# Side-chain changes in an antibody Fv against Darcynin 1

The surface of Darcynin 1 (from Bacteroidota) covered by this antibody Fv comprised helices, neighbouring strands and their connecting loops, with charged residues lying among hydrophobic ones. All structures and binding effects described here were inferred by computation, not observed.

Target sequence: MNYTIILLVKATPQWLTLPRPERDLFVQTEVRAVLDKFADQCSIRLFDCDFTHAHVSDFMIIETTNLEQYSYLIGYLRESKTLAVPYFEIKDIIVGVPNNFRGPMNIDDIRQAG

Starting design: VH: QVQLVQSGAEVKKPGSSVKVSCKASGGSLSDGRISWVRQAPGQGLEWMGWIKLFPGTTNYAQKFQGRVIITADESSNTAYMELNSLKSEDTAVYYCAKLTVINWEIGGRTLNKYDEIWGQGTMVTVSS VL: DIVLTQTPLSLPVSLGDQASISCRSSQSLVLFFGNNYLHWYLQKPGQSPKLLIYKASNRQSGVPDRFSGSGSGTDFTLKISRVEAEDLGVYFCSQDTFEPARTFGAGTKLELK

Folding the sequences together gives this model.
């Protein structure tokens, strides 16, 4: 089963007060070091949303067939400066599966409900 | 440049065990996945299993479950494959392969790497 | 397990010919973010396999542009636009969708007529 996980975070004052070169270096070294350990089984896309959302600055979309590998990924992040200082605080974690648990959609069922 | 050097050829008797080593140089085992694949004479490739040094997980092909043990030692940068209860049909060349994957995007920029390097192979012959 | 069926099993060519090798999967190889987890390898005589194409269509570093991969889902093709002597050997397709176990096609021997 291919799971989709959305990890919502907010940058902290500790992160935002770092000079841009130090933030860039941190991403290129510390963040990448954690993500690369799981890149074979967890595919990851990172997004900046600070300009459009008051309580969330960034989010990750993670696809995996193995939730145990995701659990190790999040564990490593929680022990790293990313979440331990913290530079980012977790605001929410959303886990989803393909929308086929309810069986095949029937267009007549949708029309009757609406 | 990562290179994988495997231990030398072995001749074994049925019922015994073999342990093949795979030493990495020019890169670390900790940033990838080590697979073991065998090839019987004149035949195709058969996957046996893999190890990830972090968090120390393994996955074995069902055919070899209970007979194969895959390990790695970070301090020596070496992976090992041990196959127990050898039979004549286990005669094959045994390969290690290191997969390094980068598979994530930042700001619409894709960092995409899929790099797999194979060792030279280790011939294991099982005969009485 | 996912079965990969390669055709042909033997492909005799003259140097400079175009060659085409097919790999069919018993199930879809589409996985993370729509990528196809089908890979192509060349094993030259007396050598270990070498990765040529990853995720159906991406050439590995150092692989000449005469090699190209295409296809999606269950049907995949490797093409060589002009065969050179160094291209002779056995070509394997492989899938690695991580679950179930990694598998390989039986191989296609590219050889001189």
């Amino acid at each position: 089963m291919n799971y989709t996980i959305i990890l919502l975070v907010k940058a902290t004052p500790q992160w935002l007060t770092l000079p841009r070169p130090e933030r860039d270096l941190f991403v290129q070294t510390e963040v990448r070091a954690v993500l690369d350990k799981f890149a074979d089984q967890c595919s990851i896309r990172l997004f900046d949303c600070d300009f459009t959302h008051a309580h969330v600055s960034d989010f990750m979309i993670i696809e995996t067939t193995n939730l145990e590998q995701y659990s190790y990924l999040i564990g490593y992040l929680r022990e790293s400066k990313t979440l331990a200082v913290p530079y980012f605080e977790i605001k929410d974690i959303i886990v989803g599966v393909p929308n086929n648990f309810r069986g095949p959609m029937n267009i007549d069922d949708i029309r009757q409900a609406g | 440049q990562v290179q994988l050097v495997q231990s030398g050829a072995e001749v074994k008797k049925p019922g015994s065990s073999v342990k093949v080593s795979c030493k990495a140089s020019g890169g670390s085992l900790s940033d990838g996945r080590i697979s073991w694949v065998r090839q019987a004479p004149g035949q195709g490739l058969e996957w046996m299993g893999w190890i990830k040094l972090f968090p120390g997980t393994t996955n074995y092909a069902q055919k070899f479950q209970g007979r194969v043990i895959i390990t790695a030692d970070e301090s020596s940068n070496t992976a090992y494959m041990e196959l127990n209860s050898l039979k004549s049909e286990d005669t094959a060349v045994y390969y290690c392969a290191k997969l390094t994957v980068i598979n994530w995007e930042i700001g619409g920029r894709t960092l995409n790497k899929y790099d797999e390097i194979w060792g030279q192979g280790t011939m294991v012959t099982v005969s009485s | 397990d996912i079965v990969l069926t390669q055709t042909p099993l033997s492909l005799p060519v003259s140097l400079g010919d175009q060659a085409s090798i097919s790999c069919r999967s018993s199930q879809s190889l589409v996985l993370f973010f729509g990528n196809n987890y089908l890979h192509w390898y060349l094993q030259k005589p007396g050598q270990s396999p070498k990765l040529l194409i990853y995720k159906a269509s991406n050439r590995q570093s150092g692989v000449p542009d005469r090699f190209s991969g295409s296809g999606s889902g269950t049907d995949f093709t490797l093409k060589i636009s002009r065969v050179e002597a160094e291209d002779l050997g056995v070509y394997f397709c492989s899938q690695d969708t991580f679950e179930p176990a990694r598998t390989f096609g039986a191989g296609t021997k590219l050889e001189l007529k």

Binder residues are marked HC (heavy chain) or LC (light chain) and numbered sequentially along each chain. Initially, HC Arg33 and HC Lys52 formed salt bridges with target Asp40, CDR-H3 ran along the target strand around Ile44, and LC Phe32 and Phe33 lay against target Ser43 and Glu63.

## HC Asn103Asp/Arg109Gln

This variant was predicted to improve binding greatly over the start. HC Asn103 had hydrogen-bonded to target Ser43 and, backbone to backbone, to Ile44. Aspartate kept the first bond, lost the second and formed a salt bridge with target Arg45. HC position 109 made no lasting contact in either form, so charge pairing was the likelier cause, though it was not isolated. Both changes were carried forward.

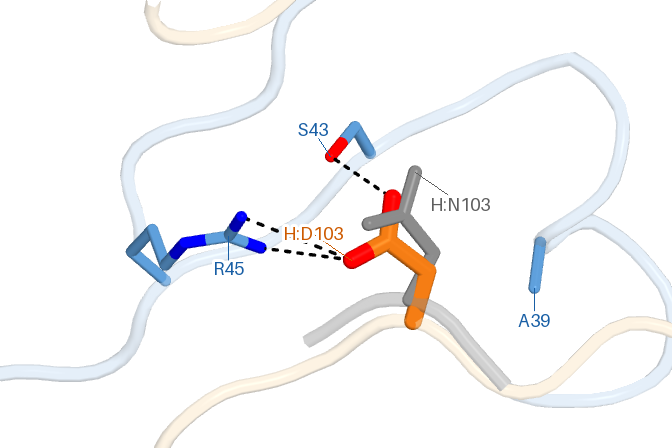
HC Asn103Asp beside target Ala39, Ser43 and Arg45, with the old side chain gray, the new one orange and target residues blue. Here and below, any dashes link polar atoms that lie close in one sampled model; the text follows the consensus of the predictions, so the two can differ.

## HC Pro55Lys and LC Asn35Asp

These changes were predicted to impair binding relative to the best design so far and were dropped. HC Pro55 had rested against target Phe38, Tyr72 and Tyr76, whereas lysine reached only Tyr72. A compact, nonpolar ring probably suited this aromatic patch better than a flexible, charged chain. LC position 35 only grazed target Arg45 before and after.

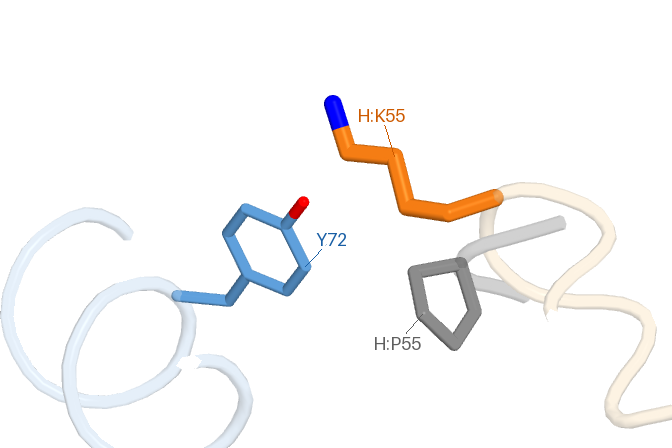
HC Pro55Lys near target Tyr72, with the old binder superimposed on the new pose.

## HC Trp50Tyr/Pro55Trp and LC Phe33Leu

Binding was predicted to be greatly impaired, and the variant was discarded. HC Trp50 had brushed target Gln41, HC Pro55 had occupied the aromatic patch, and LC Phe33 had covered target Ser43, Ile44, Arg45, Ile61 and Glu63. The new complex could not be modelled reliably, leaving the cause uncertain.

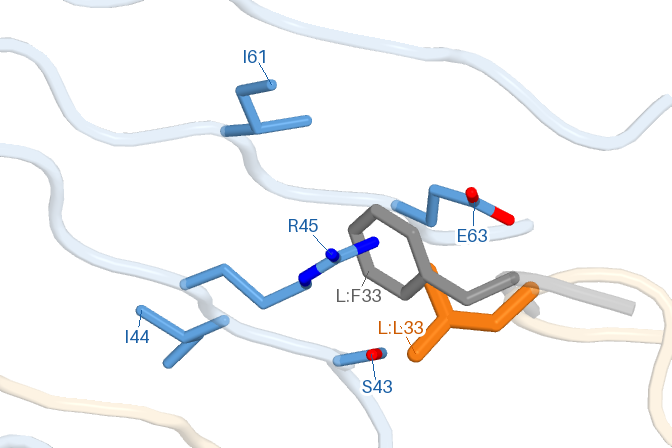
LC Phe33Leu with target Ser43, Ile44, Arg45, Ile61 and Glu63.

## HC Val101Glu/Asp103Leu and LC Phe33Asn

This combination was predicted to impair binding severely and was set aside. No dependable pose emerged, so any explanation was tentative. Glutamate introduced negative charge where HC Val101 had touched target Ala39 and Asp40, HC Leu103 could not form a salt bridge with target Arg45, and LC Asn33 lacked the broad aromatic face.

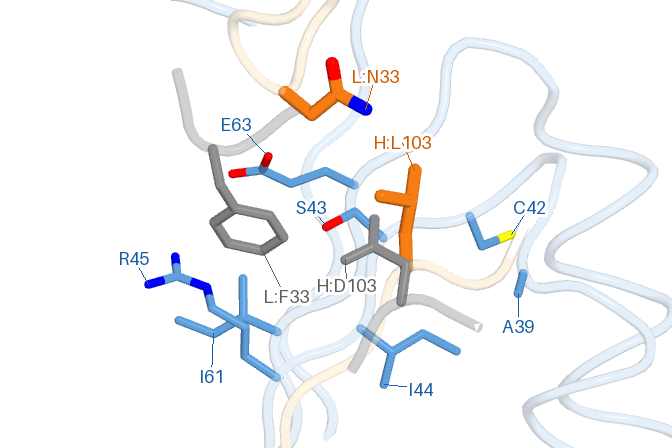
LC Phe33Asn and HC Asp103Leu among target residues including Ala39, Ser43, Arg45 and Glu63.

## LC Phe33Gln/Tyr37Leu

The pair was predicted to impair binding and was not kept. LC Gln33 preserved the backbone hydrogen bond to target Glu63 but none of the ring's packing, suggesting that the side chain mattered. LC Leu37 also lost a marginal contact with target Ser43, and HC Asp103 its hydrogen bond to that serine.

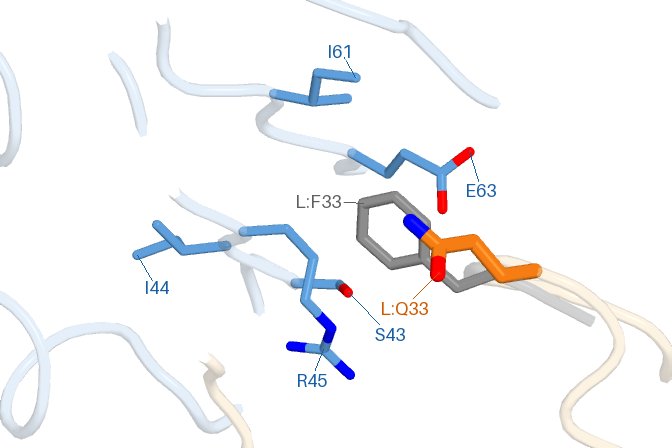
LC Phe33Gln beside target Ser43, Ile44, Arg45, Ile61 and Glu63.

## HC Ile106Trp

This single change was predicted to improve binding and joined the best design so far. Isoleucine had scarcely reached target Val27 and Leu46, while tryptophan packed against both. The larger ring probably covered this hydrophobic surface more fully, outweighing a lost backbone hydrogen bond between HC Glu105 and target Leu46.

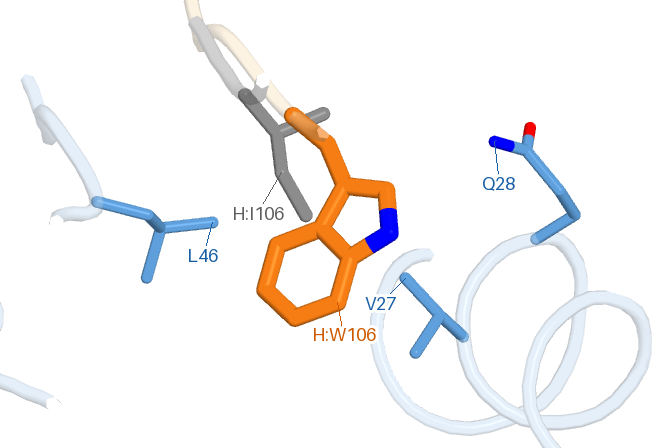
HC Ile106Trp with target Val27, Gln28 and Leu46.

## HC Asp115Glu/Glu116Asp

Exchanging these CDR-H3 acids was predicted to impair binding, so the variant was dropped. Neither position contacted the target consistently before or after. Elsewhere, HC Thr57 lost a hydrogen bond to target Gln69 and HC Asp31 gained a salt bridge with target Lys37, but the contacts gave no clear explanation.

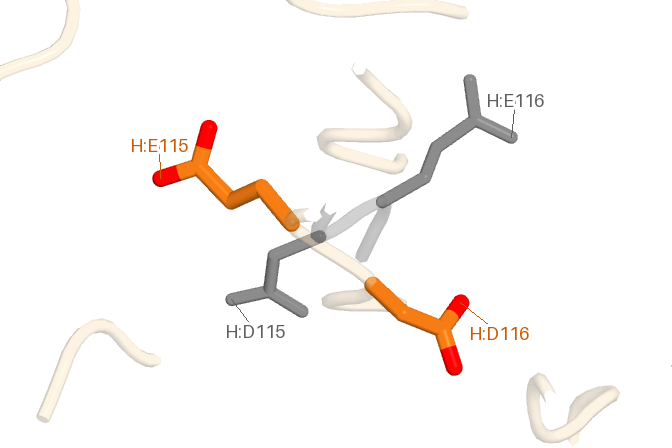
HC Asp115Glu/Glu116Asp, with no target residue near enough to draw.

## HC Ile102Met and LC Leu31Asn

A large impairment of binding was predicted, and neither change was retained. HC Met102 kept isoleucine's contact with target Asp36 and added Arg32. LC Asn31 traded packing against target Asn2 for a hydrogen bond to Glu63. Losses nearby may have outweighed these gains: LC Phe32 left target Asn2 and Gln41, and HC Trp104 left target Leu46.

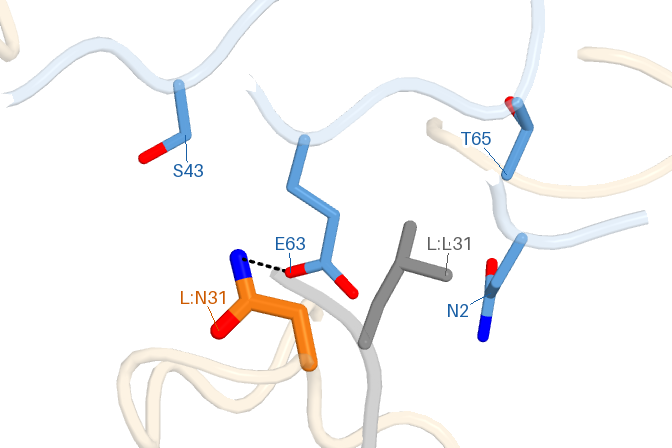
LC Leu31Asn with target Asn2, Ser43, Glu63 and Thr65.

## LC Asp96Ile/Thr97Gly/Glu99Asp

Predicted binding was essentially unchanged, and the best design so far stood. In CDR-L3, position 96 made no stable contact either way, while positions 97 and 99 gave up faint contacts with target Thr65. LC Asp99 gained a hydrogen bond to target Gln41, perhaps offset by the loss of one between HC Thr57 and target Gln69.

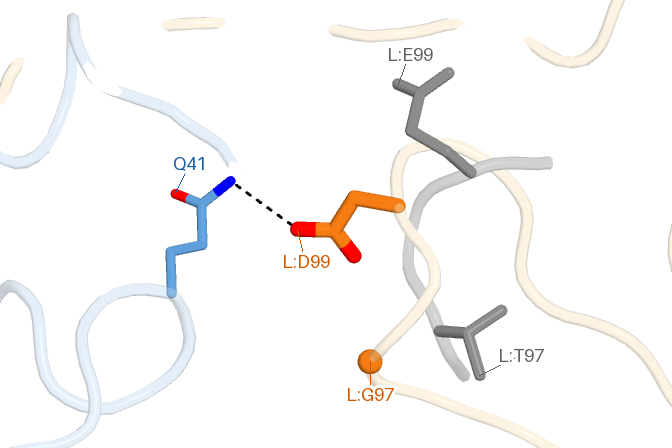
LC Thr97Gly/Glu99Asp near target Gln41, with the old binder superimposed on the new pose.

## HC Asp103Gln and LC Phe33Leu

This variant was predicted to impair binding and was discarded. Neutral HC Gln103 lost the salt bridge to target Arg45 and the hydrogen bonds to Ser43 and Arg45. LC Leu33 retained only target Arg45 from the ring's broad footprint. Either loss could have been responsible.

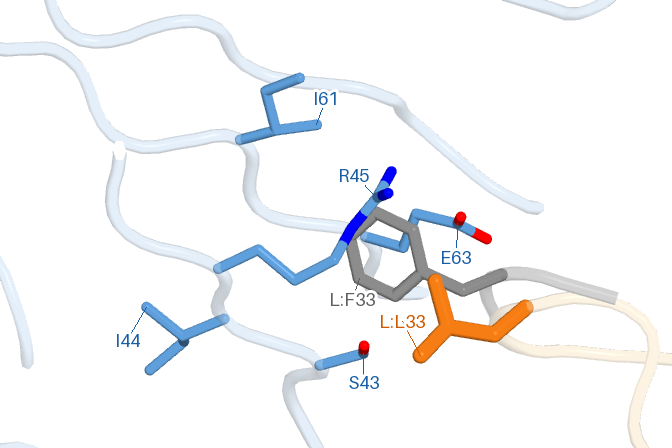
LC Phe33Leu near target Ser43, Ile44, Arg45, Ile61 and Glu63.

## HC Ile102Leu and LC Leu31Gly

Together these changes were predicted to impair binding greatly, and both were dropped. HC Leu102 still packed against target Asp36, but LC Gly31 only skimmed target Asn2, where leucine had packed, and Glu63. Glycine may also have loosened CDR-L1, although the contacts did not explain so large an effect.

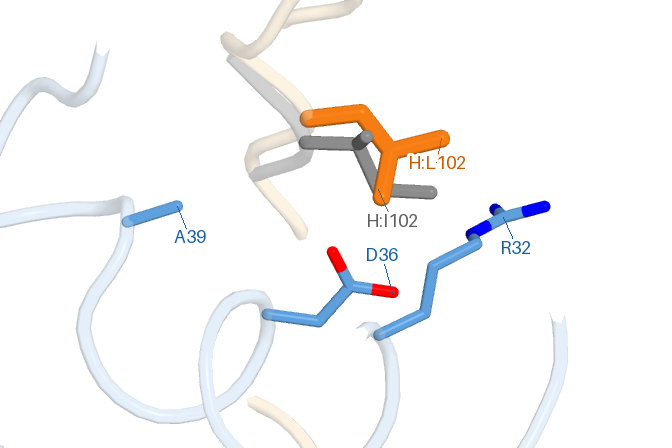
HC Ile102Leu with target Arg32, Asp36 and Ala39.

## HC Asn112Leu/Asp115Glu and LC Glu99Asp

Binding was predicted to improve, and all three changes were carried forward. None of the new residues contacted the target steadily, and of the old ones only LC Glu99 had grazed it, at Thr65. The effect was presumably indirect: HC Ser30 gained a backbone hydrogen bond to target Lys37, and HC Trp104 reached target Val31. No single change could be credited.

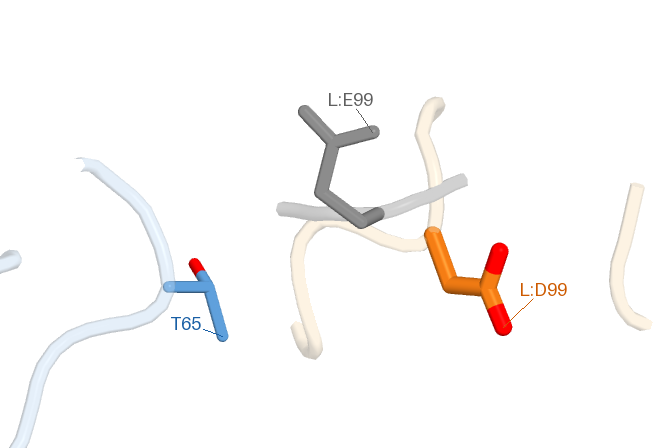
LC Glu99Asp near target Thr65.

## HC Thr57Val and LC Phe32Leu

The variant was predicted to impair binding and was not adopted. Lacking a hydroxyl, HC Val57 lost the hydrogen bond to target Gln69, and it drew back from Tyr72. LC Leu32 kept target Ser43, Glu63 and Thr64 but lost Asn2, Gln41 and Thr65. Both changes plausibly contributed.

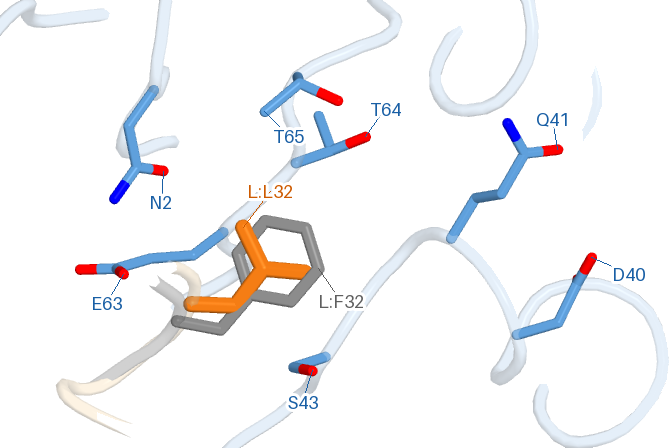
LC Phe32Leu among target residues including Asn2, Gln41, Ser43, Glu63 and Thr65.

## HC Ser30Pro and LC Phe32Met

These changes were predicted to impair binding severely and were discarded. HC Pro30 lost the backbone hydrogen bond to target Lys37, perhaps because proline constrained CDR-H1. LC Met32 gained target Cys42 but, like leucine, missed Asn2 and Thr65, suggesting that a flat ring spanned this surface better. The two effects were not separated.

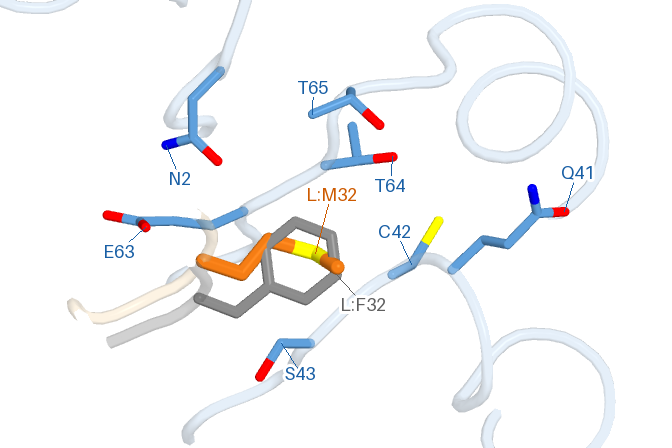
LC Phe32Met among target residues including Asn2, Gln41, Cys42, Glu63 and Thr65.

## The final design

The best design overall combined HC Asn103Asp/Ile106Trp/Arg109Gln/Asn112Leu/Asp115Glu with LC Glu99Asp. It was predicted to bind far better than the start, and its interface was modelled with confidence.

Final design: VH: QVQLVQSGAEVKKPGSSVKVSCKASGGSLSDGRISWVRQAPGQGLEWMGWIKLFPGTTNYAQKFQGRVIITADESSNTAYMELNSLKSEDTAVYYCAKLTVIDWEWGGQTLLKYEEIWGQGTMVTVSS VL: DIVLTQTPLSLPVSLGDQASISCRSSQSLVLFFGNNYLHWYLQKPGQSPKLLIYKASNRQSGVPDRFSGSGSGTDFTLKISRVEAEDLGVYFCSQDTFDPARTFGAGTKLELK

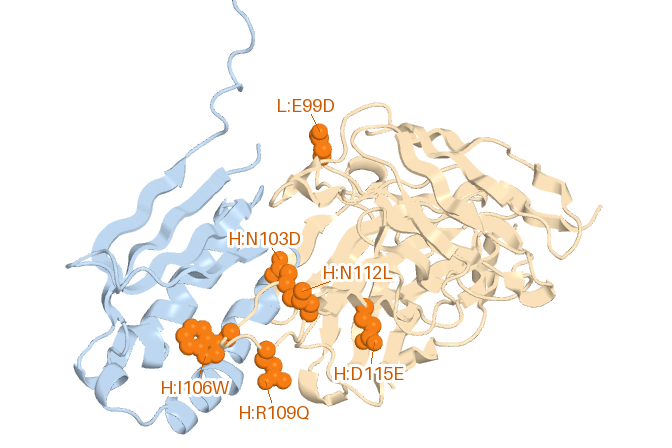
The final complex, with the target pale blue, the binder pale orange and side chains differing from the start as orange spheres.

## What the predictions favoured

In CDR-H3, the predictions favoured aspartate at HC 103, facing target Ser43 and Arg45, and a large aromatic residue at HC 106, where tryptophan ultimately packed against target Val27 and hydrogen-bonded to Asp24. They also favoured phenylalanines at LC 32 and 33 across the target strands, leucine at LC 31, compact proline at HC 55 and a hydroxyl at HC 57. HC Trp104 on the hydrophobic surface, and HC Arg33 and Lys52 beside target Asp40, carried much of the remaining interface but were never varied.

The changes to avoid were replacing either CDR-L1 ring with an aliphatic or polar side chain, removing the charge at HC 103, enlarging HC 55, placing proline at HC 30, and altering LC 31 together with HC 102. Only the preference for HC Trp106 was isolated; the others were inferred from changes made in combination.